Designing a minibinder for a bacterial SnoaL-like domain-containing protein

Target sequence: MQQVLGQGFYGADYALTTNIQRDGHARRVDCNARLWRDAMNEQAIREALNTHWRASADGDLDAEHTIYADDAICDYPQSGERIHGRINLQALRGHHPGKPSGFAIRRIQGEGNLWITEYTINYQGRIAYTVSVMEFREGKVVHETQYFADPFEAPDWRSQWVERTA

Starting binder: EEEEDENDDEIVKDEDGEFPITKRQFRENVRSKAKVILVMMMGVMDQMEDVLESGDGSKKAMMLFMMLMMMLMMLMMELMKVLMMN

Computed backbone of the complex, before any changes:
Amino acid sequence: MQQVLGQGFYGADYALTTNIQRDGHARRVDCNARLWRDAMNEQAIREALNTHWRASADGDLDAEHTIYADDAICDYPQSGERIHGRINLQALRGHHPGKPSGFAIRRIQGEGNLWITEYTINYQGRIAYTVSVMEFREGKVVHETQYFADPFEAPDWRSQWVERTA
Amino acid sequence: EEEEDENDDEIVKDEDGEFPITKRQFRENVRSKAKVILVMMMGVMDQMEDVLESGDGSKKAMMLFMMLMMMLMMLMMELMKVLMMN
Repeated sequence: MQQVLGQGFYGADYALTTNIQRDGHARRVDCNARLWRDAMNEQAIREALNTHWRASADGDLDAEHTIYADDAICDYPQSGERIHGRINLQALRGHHPGKPSGFAIRRIQGEGNLWITEYTINYQGRIAYTVSVMEFREGKVVHETQYFADPFEAPDWRSQWVERTA
Repeated sequence: EEEEDENDDEIVKDEDGEFPITKRQFRENVRSKAKVILVMMMGVMDQMEDVLESGDGSKKAMMLFMMLMMMLMMLMMELMKVLMMN
């Protein structure tokens, strides 16, 4: 070990060297702490989304709507409708005339507070291809946009460029 | 002859065996959990570097090493889920 060199004389050179090493270490620890928080936040959001979609598939309206902030907004751009508030959204969904017979998640992807779910809802053989775009704030959804697509037949004019998946 | 490609859109059950998701989403679930473990391991490695540089913490260094081995096992178990998905 550097004995008295690092200890005594030591003065500014020793203190400067120690400062530089401590600064580099502190920056590394701060970066790792932020990476940890980001990873845990992503996991928390993914778990909330999984709970939400399972509850939706099960028809458990109370559990389904725990993910939303009280004043959450949901937009249905295809019909030009906006729903204000979790209570209204839950009531609307509770009066939906169709009862799903199946539900499948294609992909949940996001970063930070913006998350997208691609999924299908089976209404007794009729498949709805659905996309949900969610904005989170403080662990709750404050805005959601949903798109619902009906299936359509693959047109012949593009058959030479595609592979059929179903 | 059997093709070895994965159909990412094929529906499988999630890790709990209950909910239909695509193989793509199953792998993403595993990747997300593995990322948490890996970041935890990076934090422990930083602590071990400090202990080894100080030269005074043989018992603490051994504890941190055992934590790393446990985390590595947890990481391997997560990754094995993808291999067992089929």

Every structure and every effect on binding described here is a computer prediction, not a measurement.

1. Q: True or false: Glu18→Asp would boost the binder's predicted affinity. A: False; it stays about level. This loop residue keeps its salt bridge to target Arg54, though the shorter side chain no longer rests against the arginine. Binder Met40 also loses touch with target Trp36. Either acid seems to serve, and the starting design remains the baseline.

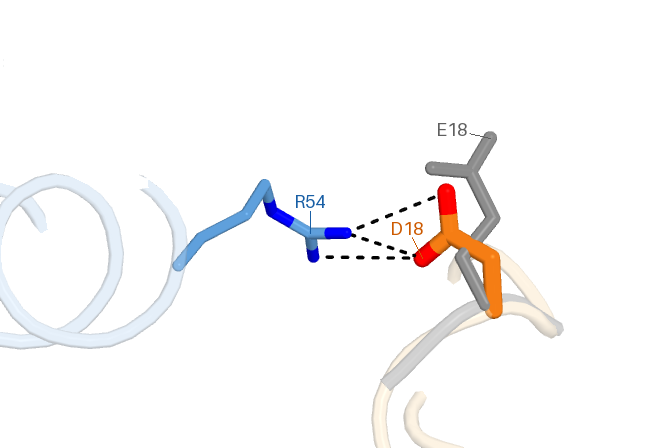
Glu18→Asp beside target Arg54, with the old side chain in gray, the new one in orange and the target in blue. Each close-up shows one of several predicted models, with close polar atoms joined by dashes; some don't hold up in repeat predictions, and the text doesn't count them.

2. Q: Could you say whether the binder attaches better after Gln25→His? A: No, it is predicted to attach less well. In the first helix, glutamine lies against target Arg107 and Ile108 and hydrogen-bonds to the Ile108 backbone. Histidine keeps only the packing with Ile108, adding contact with target Ile105 and a hydrogen bond to target Asn50. Binder Asn29 and Lys33 gain hydrogen bonds, but binder Pro20 loses its hold on the target's strand, which may cost more. The edit is dropped.

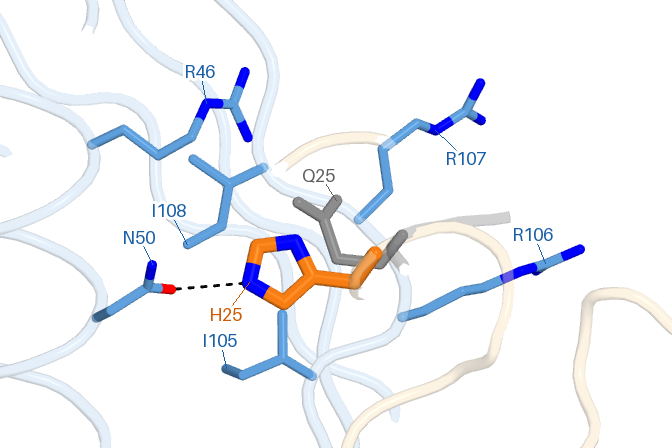
Gln25→His among target Asn50, Ile105, Arg107 and Ile108.

3. Q: Suppose Thr22→Ser/Val39→Ala were present. Would this become a poorer binder? A: No, a better one is predicted, and it becomes the baseline. In the second strand, Ser22 keeps threonine's backbone pairing with target Ile105 and its contacts with target Arg106. In the first helix, binder Ala39 still touches target Trp36 but gives up target Leu35. Binder Ile11 now reaches target Ala104, and binder Gln25 reaches target Ile105. The smaller side chains may let the binder settle closer, though this round cannot separate their effects.

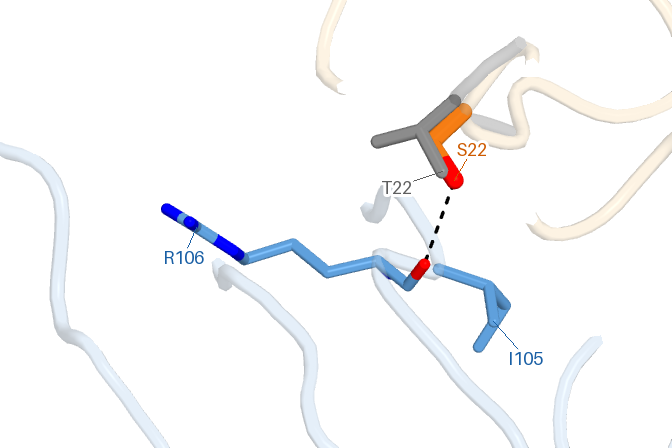
Thr22→Ser next to target Ile105 and Arg106.

4. Q: True or false: Glu28→Asp/Met42→Phe makes the binder weaker. A: False, it is modelled as stronger, and both edits are kept. In the first helix, Glu28 pairs with target Arg46 but sits near the like charge of target Glu42. Asp28 escapes that neighbour and forms a salt bridge with target Arg107 instead. Binder Phe42 leans on target Asn32, as methionine does. Less repulsion is a plausible reason, but the gain belongs to the pair.

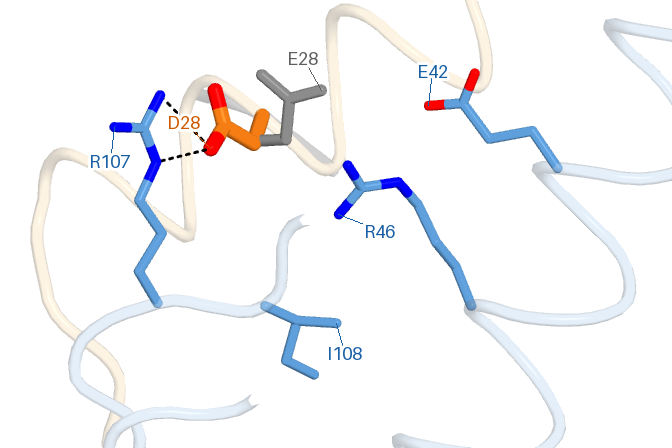
Glu28→Asp with target Glu42, Arg46, Arg107 and Ile108.

5. Q: How does Gln25→Asp/Phe42→Met look for binding? A: Unremarkable, with predicted binding about unchanged. Asp25 keeps the contact with target Ile105 and the hydrogen bond to the target's Ile108 backbone, but stops packing against Arg107 and Ile108. Binder Met42 still meets target Asn32. Phenylalanine may be dispensable, unless the two edits offset each other. The baseline stands.

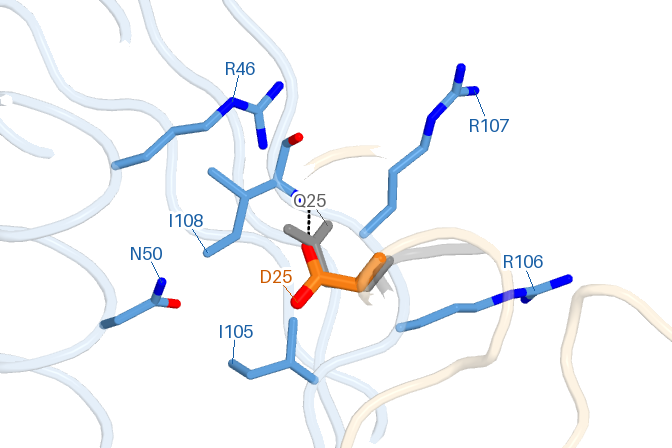
Gln25→Asp near target Ile105, Arg107 and Ile108.

6. Q: True or false: Met71→Leu would raise affinity for the target. A: False; computed affinity stays about level. This position in the binder's second helix makes no lasting contact with the target as either residue, so a swap between similar hydrophobic side chains probably has little to act on. It is not kept.

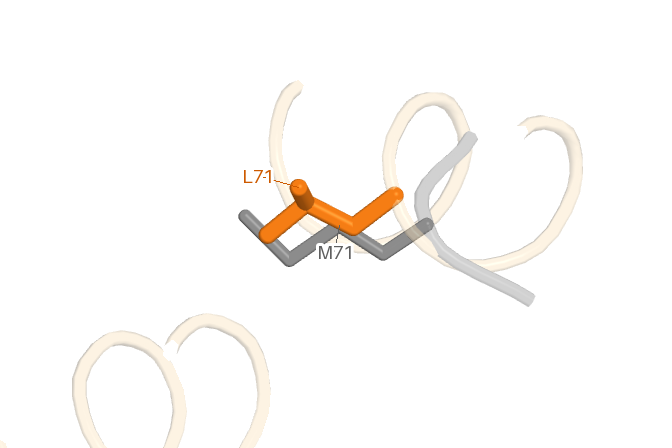
Met71→Leu, with no target residue close enough to draw.

7. Q: Does the binder attach better after Ala39→Val? A: No, the prediction is that it attaches less well. Valine regains target Leu35 alongside Trp36, while binder Phe42 loses target Asn32. The branched side chain may shift this stretch of helix slightly. The reversal suggests that alanine contributed in round 3, and it stays.

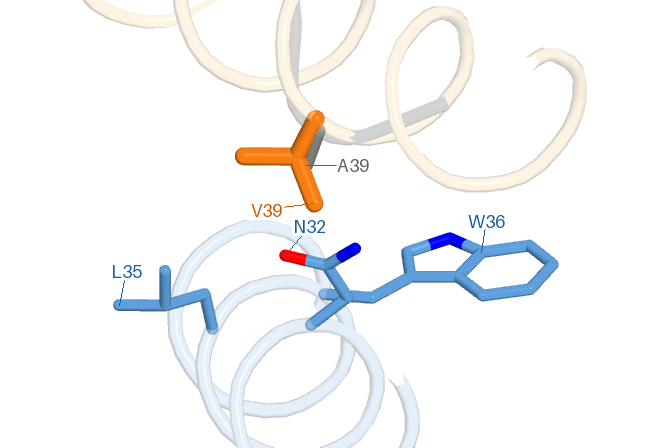
Ala39→Val facing target Asn32, Leu35 and Trp36.

8. Q: Suppose Gln25→Val were present. Would binding be poorer? A: No, it is predicted to be better, and this becomes the baseline. Valine nestles against target Ile105 and Arg107, giving up glutamine's contacts with Ile108, and binder Asp28 loses its salt bridge. New hydrogen bonds link binder Arg24 to the backbone of target Arg106, binder Asn29 to target Asn50, and binder Lys33 to target Gln43. Those of Asn29 and Lys33 also appear with His25, so they are unlikely to be the whole explanation. A compact nonpolar group probably suits the isoleucine and the arginine's hydrocarbon stem.

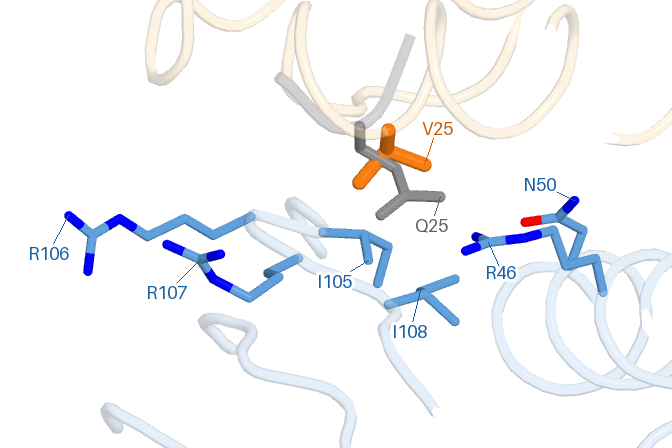
Gln25→Val with target Asn50, Ile105, Arg106, Arg107 and Ile108.

9. Q: True or false: Pro20→Arg weakens binding. A: True, it is computed to be weaker. In the second strand, proline sits against target Ala104 and pairs with the backbone of target Ile105. Arginine has the backbone NH that proline lacks and adds pairing with target Phe103, as does binder Glu18. Yet the Ala104 contact goes, binder Phe19 leaves target Phe103, and binder Asp14 loses its salt bridge to target Arg54. Proline's rigidity may help position the preceding loop. It is retained.

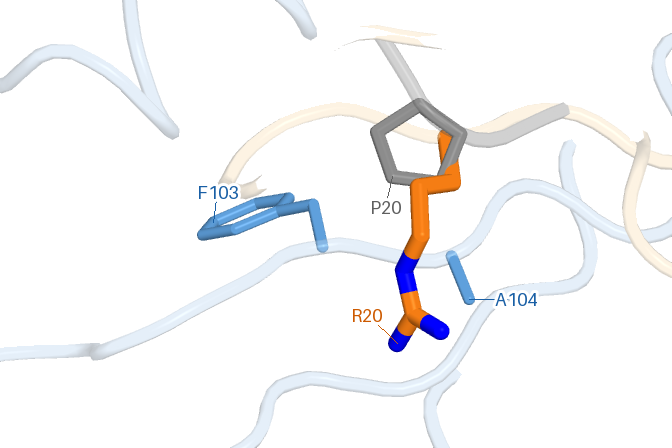
Pro20→Arg beside target Phe103 and Ala104.

10. Q: How does Asp9→Ala/Ile21→Ser look for binding? A: Very poor; predicted binding deteriorates sharply. Loop residue Asp9 loses its salt bridge to target Arg106, and the small, polar Ser21 only grazes target Ile105, where isoleucine fits snugly. Binder Asp16 and Arg24 also lose bonds to the target. A charge pair and a hydrophobic contact vanish together, so their shares are unknown. Both edits are discarded.

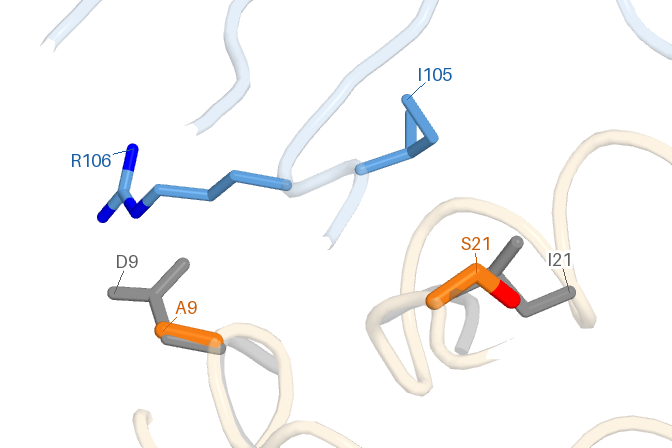
Asp9→Ala/Ile21→Ser with target Ile105 and Arg106.

11. Q: True or false: Arg24→Glu/Ala39→Tyr would boost affinity. A: False; modelled affinity holds about level. Binder Glu24 replaces a positive charge near target Arg106 and Arg107 with a salt bridge to Arg107, but forfeits the hydrogen bond to the Arg106 backbone. Binder Tyr39 spreads across target Leu35, Trp36 and Ala39, so a large residue can fit here. The contacts do not explain the lack of gain, and the baseline is unchanged.

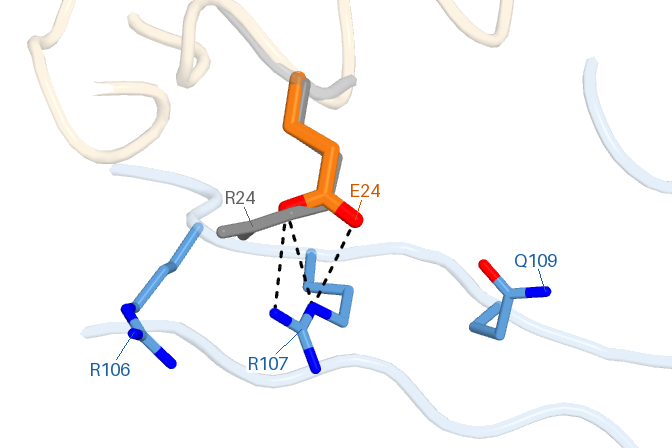
Arg24→Glu near target Arg106, Arg107 and Gln109.

12. Q: Could you say whether Val25→Asn/Asp28→Glu helps the binder attach? A: No, it is expected to attach less well. Asn25 keeps target Ile105 and hydrogen-bonds to the target's Ile108 backbone, but leaves Arg107, and binder Arg24 loses its hydrogen bond. Binder Asp28 only brushes the target, whereas the longer Glu28 approaches target Glu42 again. Both lost packing and renewed repulsion could contribute. Neither edit is kept.

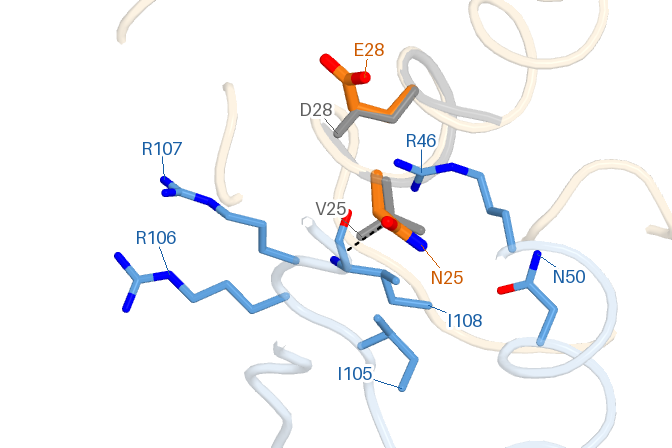
Val25→Asn/Asp28→Glu among target Arg46, Ile105, Arg107 and Ile108.

13. Q: Suppose Phe19→His/Lys35→His were present. Would this be a poorer binder? A: Yes, a poorer one is predicted. Loop residue Phe19 fills a largely hydrophobic patch formed by target Trp53, Arg54, Ala57, Phe103 and Ile105. The more polar His19 keeps only Arg54 and turns to hydrogen-bond with target Asp58. In the first helix, binder His35 lacks lysine's salt bridge to target Glu42. Either loss could matter, and the baseline stays.

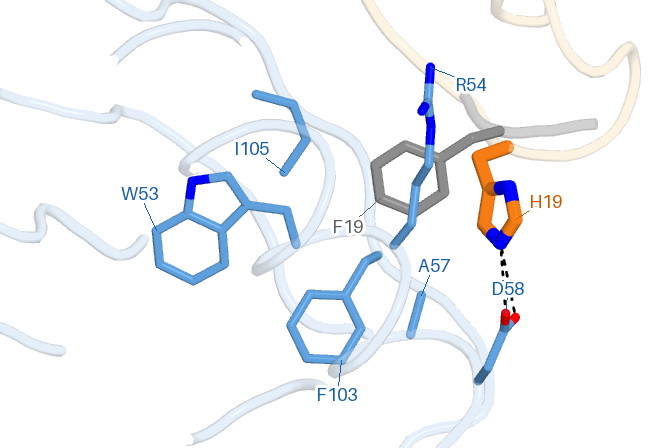
Phe19→His with target Trp53, Arg54, Ala57, Asp58, Phe103 and Ile105.

14. Q: True or false: Ser32→Arg/Phe42→Pro makes the binder weaker. A: True, it is predicted to be far weaker, and the pair is dropped. In the baseline, binder Ser32 hydrogen-bonds to target Gln43 and binder Phe42 touches target Asn32. The variant cannot be placed reliably on the target, so its contacts are unknown. Arginine might crowd serine's spot, and proline tends to break a helix, but both explanations are conjecture.

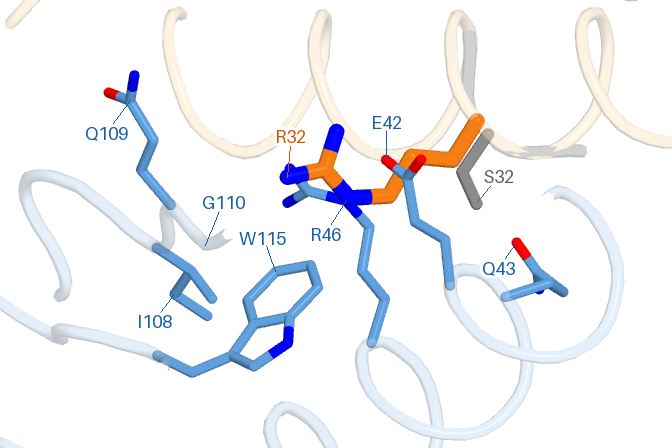
Ser32→Arg, laid onto the earlier design's pose, near target Glu42, Gln43 and Arg46.

15. Q: How does Ser22→Arg/Lys35→Gln look for binding? A: Very poor; computed binding falls steeply. Arg22 still touches target Ile105 and Arg106 but loses serine's hydrogen bonds to their backbone. Neutral Gln35 cannot form lysine's salt bridge with target Glu42. Binder Phe19 also slips off target Trp53 and Phe103, and binder Ile11 off target Ala104. A bulky positive residue beside the target's arginines may disturb the strand pairing, though its effect is not isolated. Neither edit goes forward.

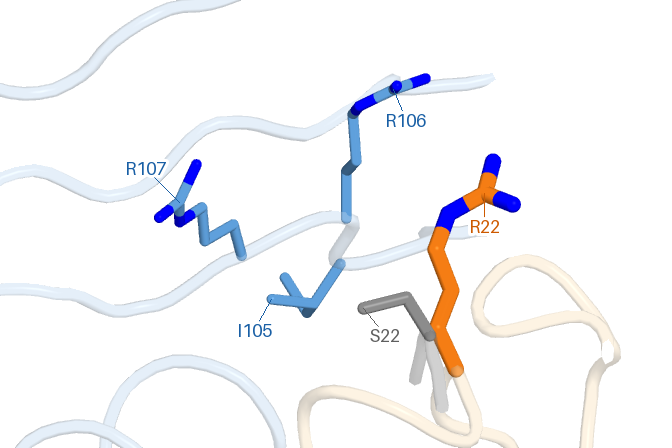
Ser22→Arg beside target Ile105, Arg106 and Arg107.

16. Q: True or false: Ala39→Val/Asp46→Tyr would boost affinity. A: False; predicted affinity stays about level. As in round 7, binder Val39 adds target Leu35 while binder Phe42 loses target Asn32. In the same helix, Asp46 touches target Val29 and hydrogen-bonds to target Asn32. Tyr46 instead lies along target Arg28, Val29 and Asn32, with a backbone hydrogen bond to target His25. Its broad ring may offset the cost of valine, but it is not tested alone. The baseline holds.

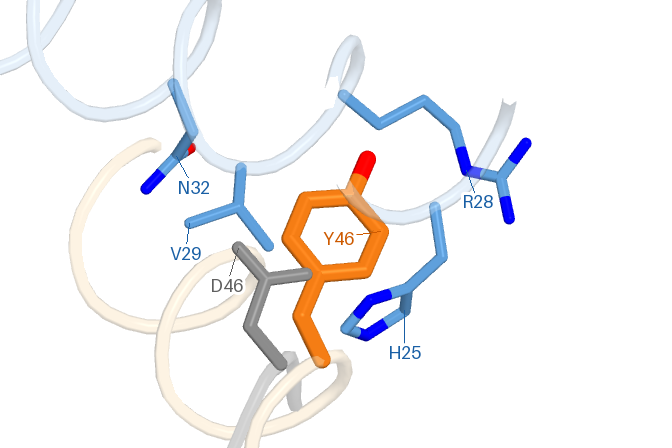
Asp46→Tyr among target His25, Arg28, Val29 and Asn32.

The best design is the baseline from round 8, carrying Thr22→Ser/Gln25→Val/Glu28→Asp/Ala at binder position 39 in place of Val/Met42→Phe. It is predicted to bind far better than the starting design, with a confidently modelled interface.

Final binder: EEEEDENDDEIVKDEDGEFPISKRVFRDNVRSKAKVILAMMFGVMDQMEDVLESGDGSKKAMMLFMMLMMMLMMLMMELMKVLMMN

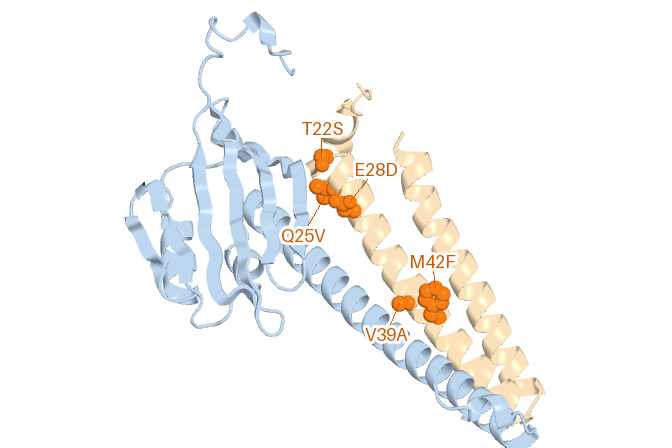
The whole final complex, with the target in pale blue, the binder in pale orange and the side chains that differ from the start as orange spheres.

What does this target want from a binder? The predictions favor a short strand paired with the backbone of target Ile105, with proline at binder position 20, a hydrophobic residue at 21 and a small hydroxyl side chain at 22. Next to it, they favor binder Phe19 in the patch around target Trp53 and Phe103, and compact, nonpolar valine at binder position 25.

Among charged residues, they favor loop acids facing target Arg54 and Arg106, binder Lys35 opposite target Glu42, and the shorter acid at binder position 28. Along the helix, binder Ser32 and Val36 meet target Gln43. Alanine does better than valine at binder position 39, although tyrosine is tolerated alongside Glu24.

The predictions argue against histidine at binder position 25 and arginine at 20, even though each adds hydrogen bonds. From paired edits only, they also caution against polar replacements at 19 and 21, removing the charges at 9 and 35, arginine at 22 or 32, and proline within the contacting helix.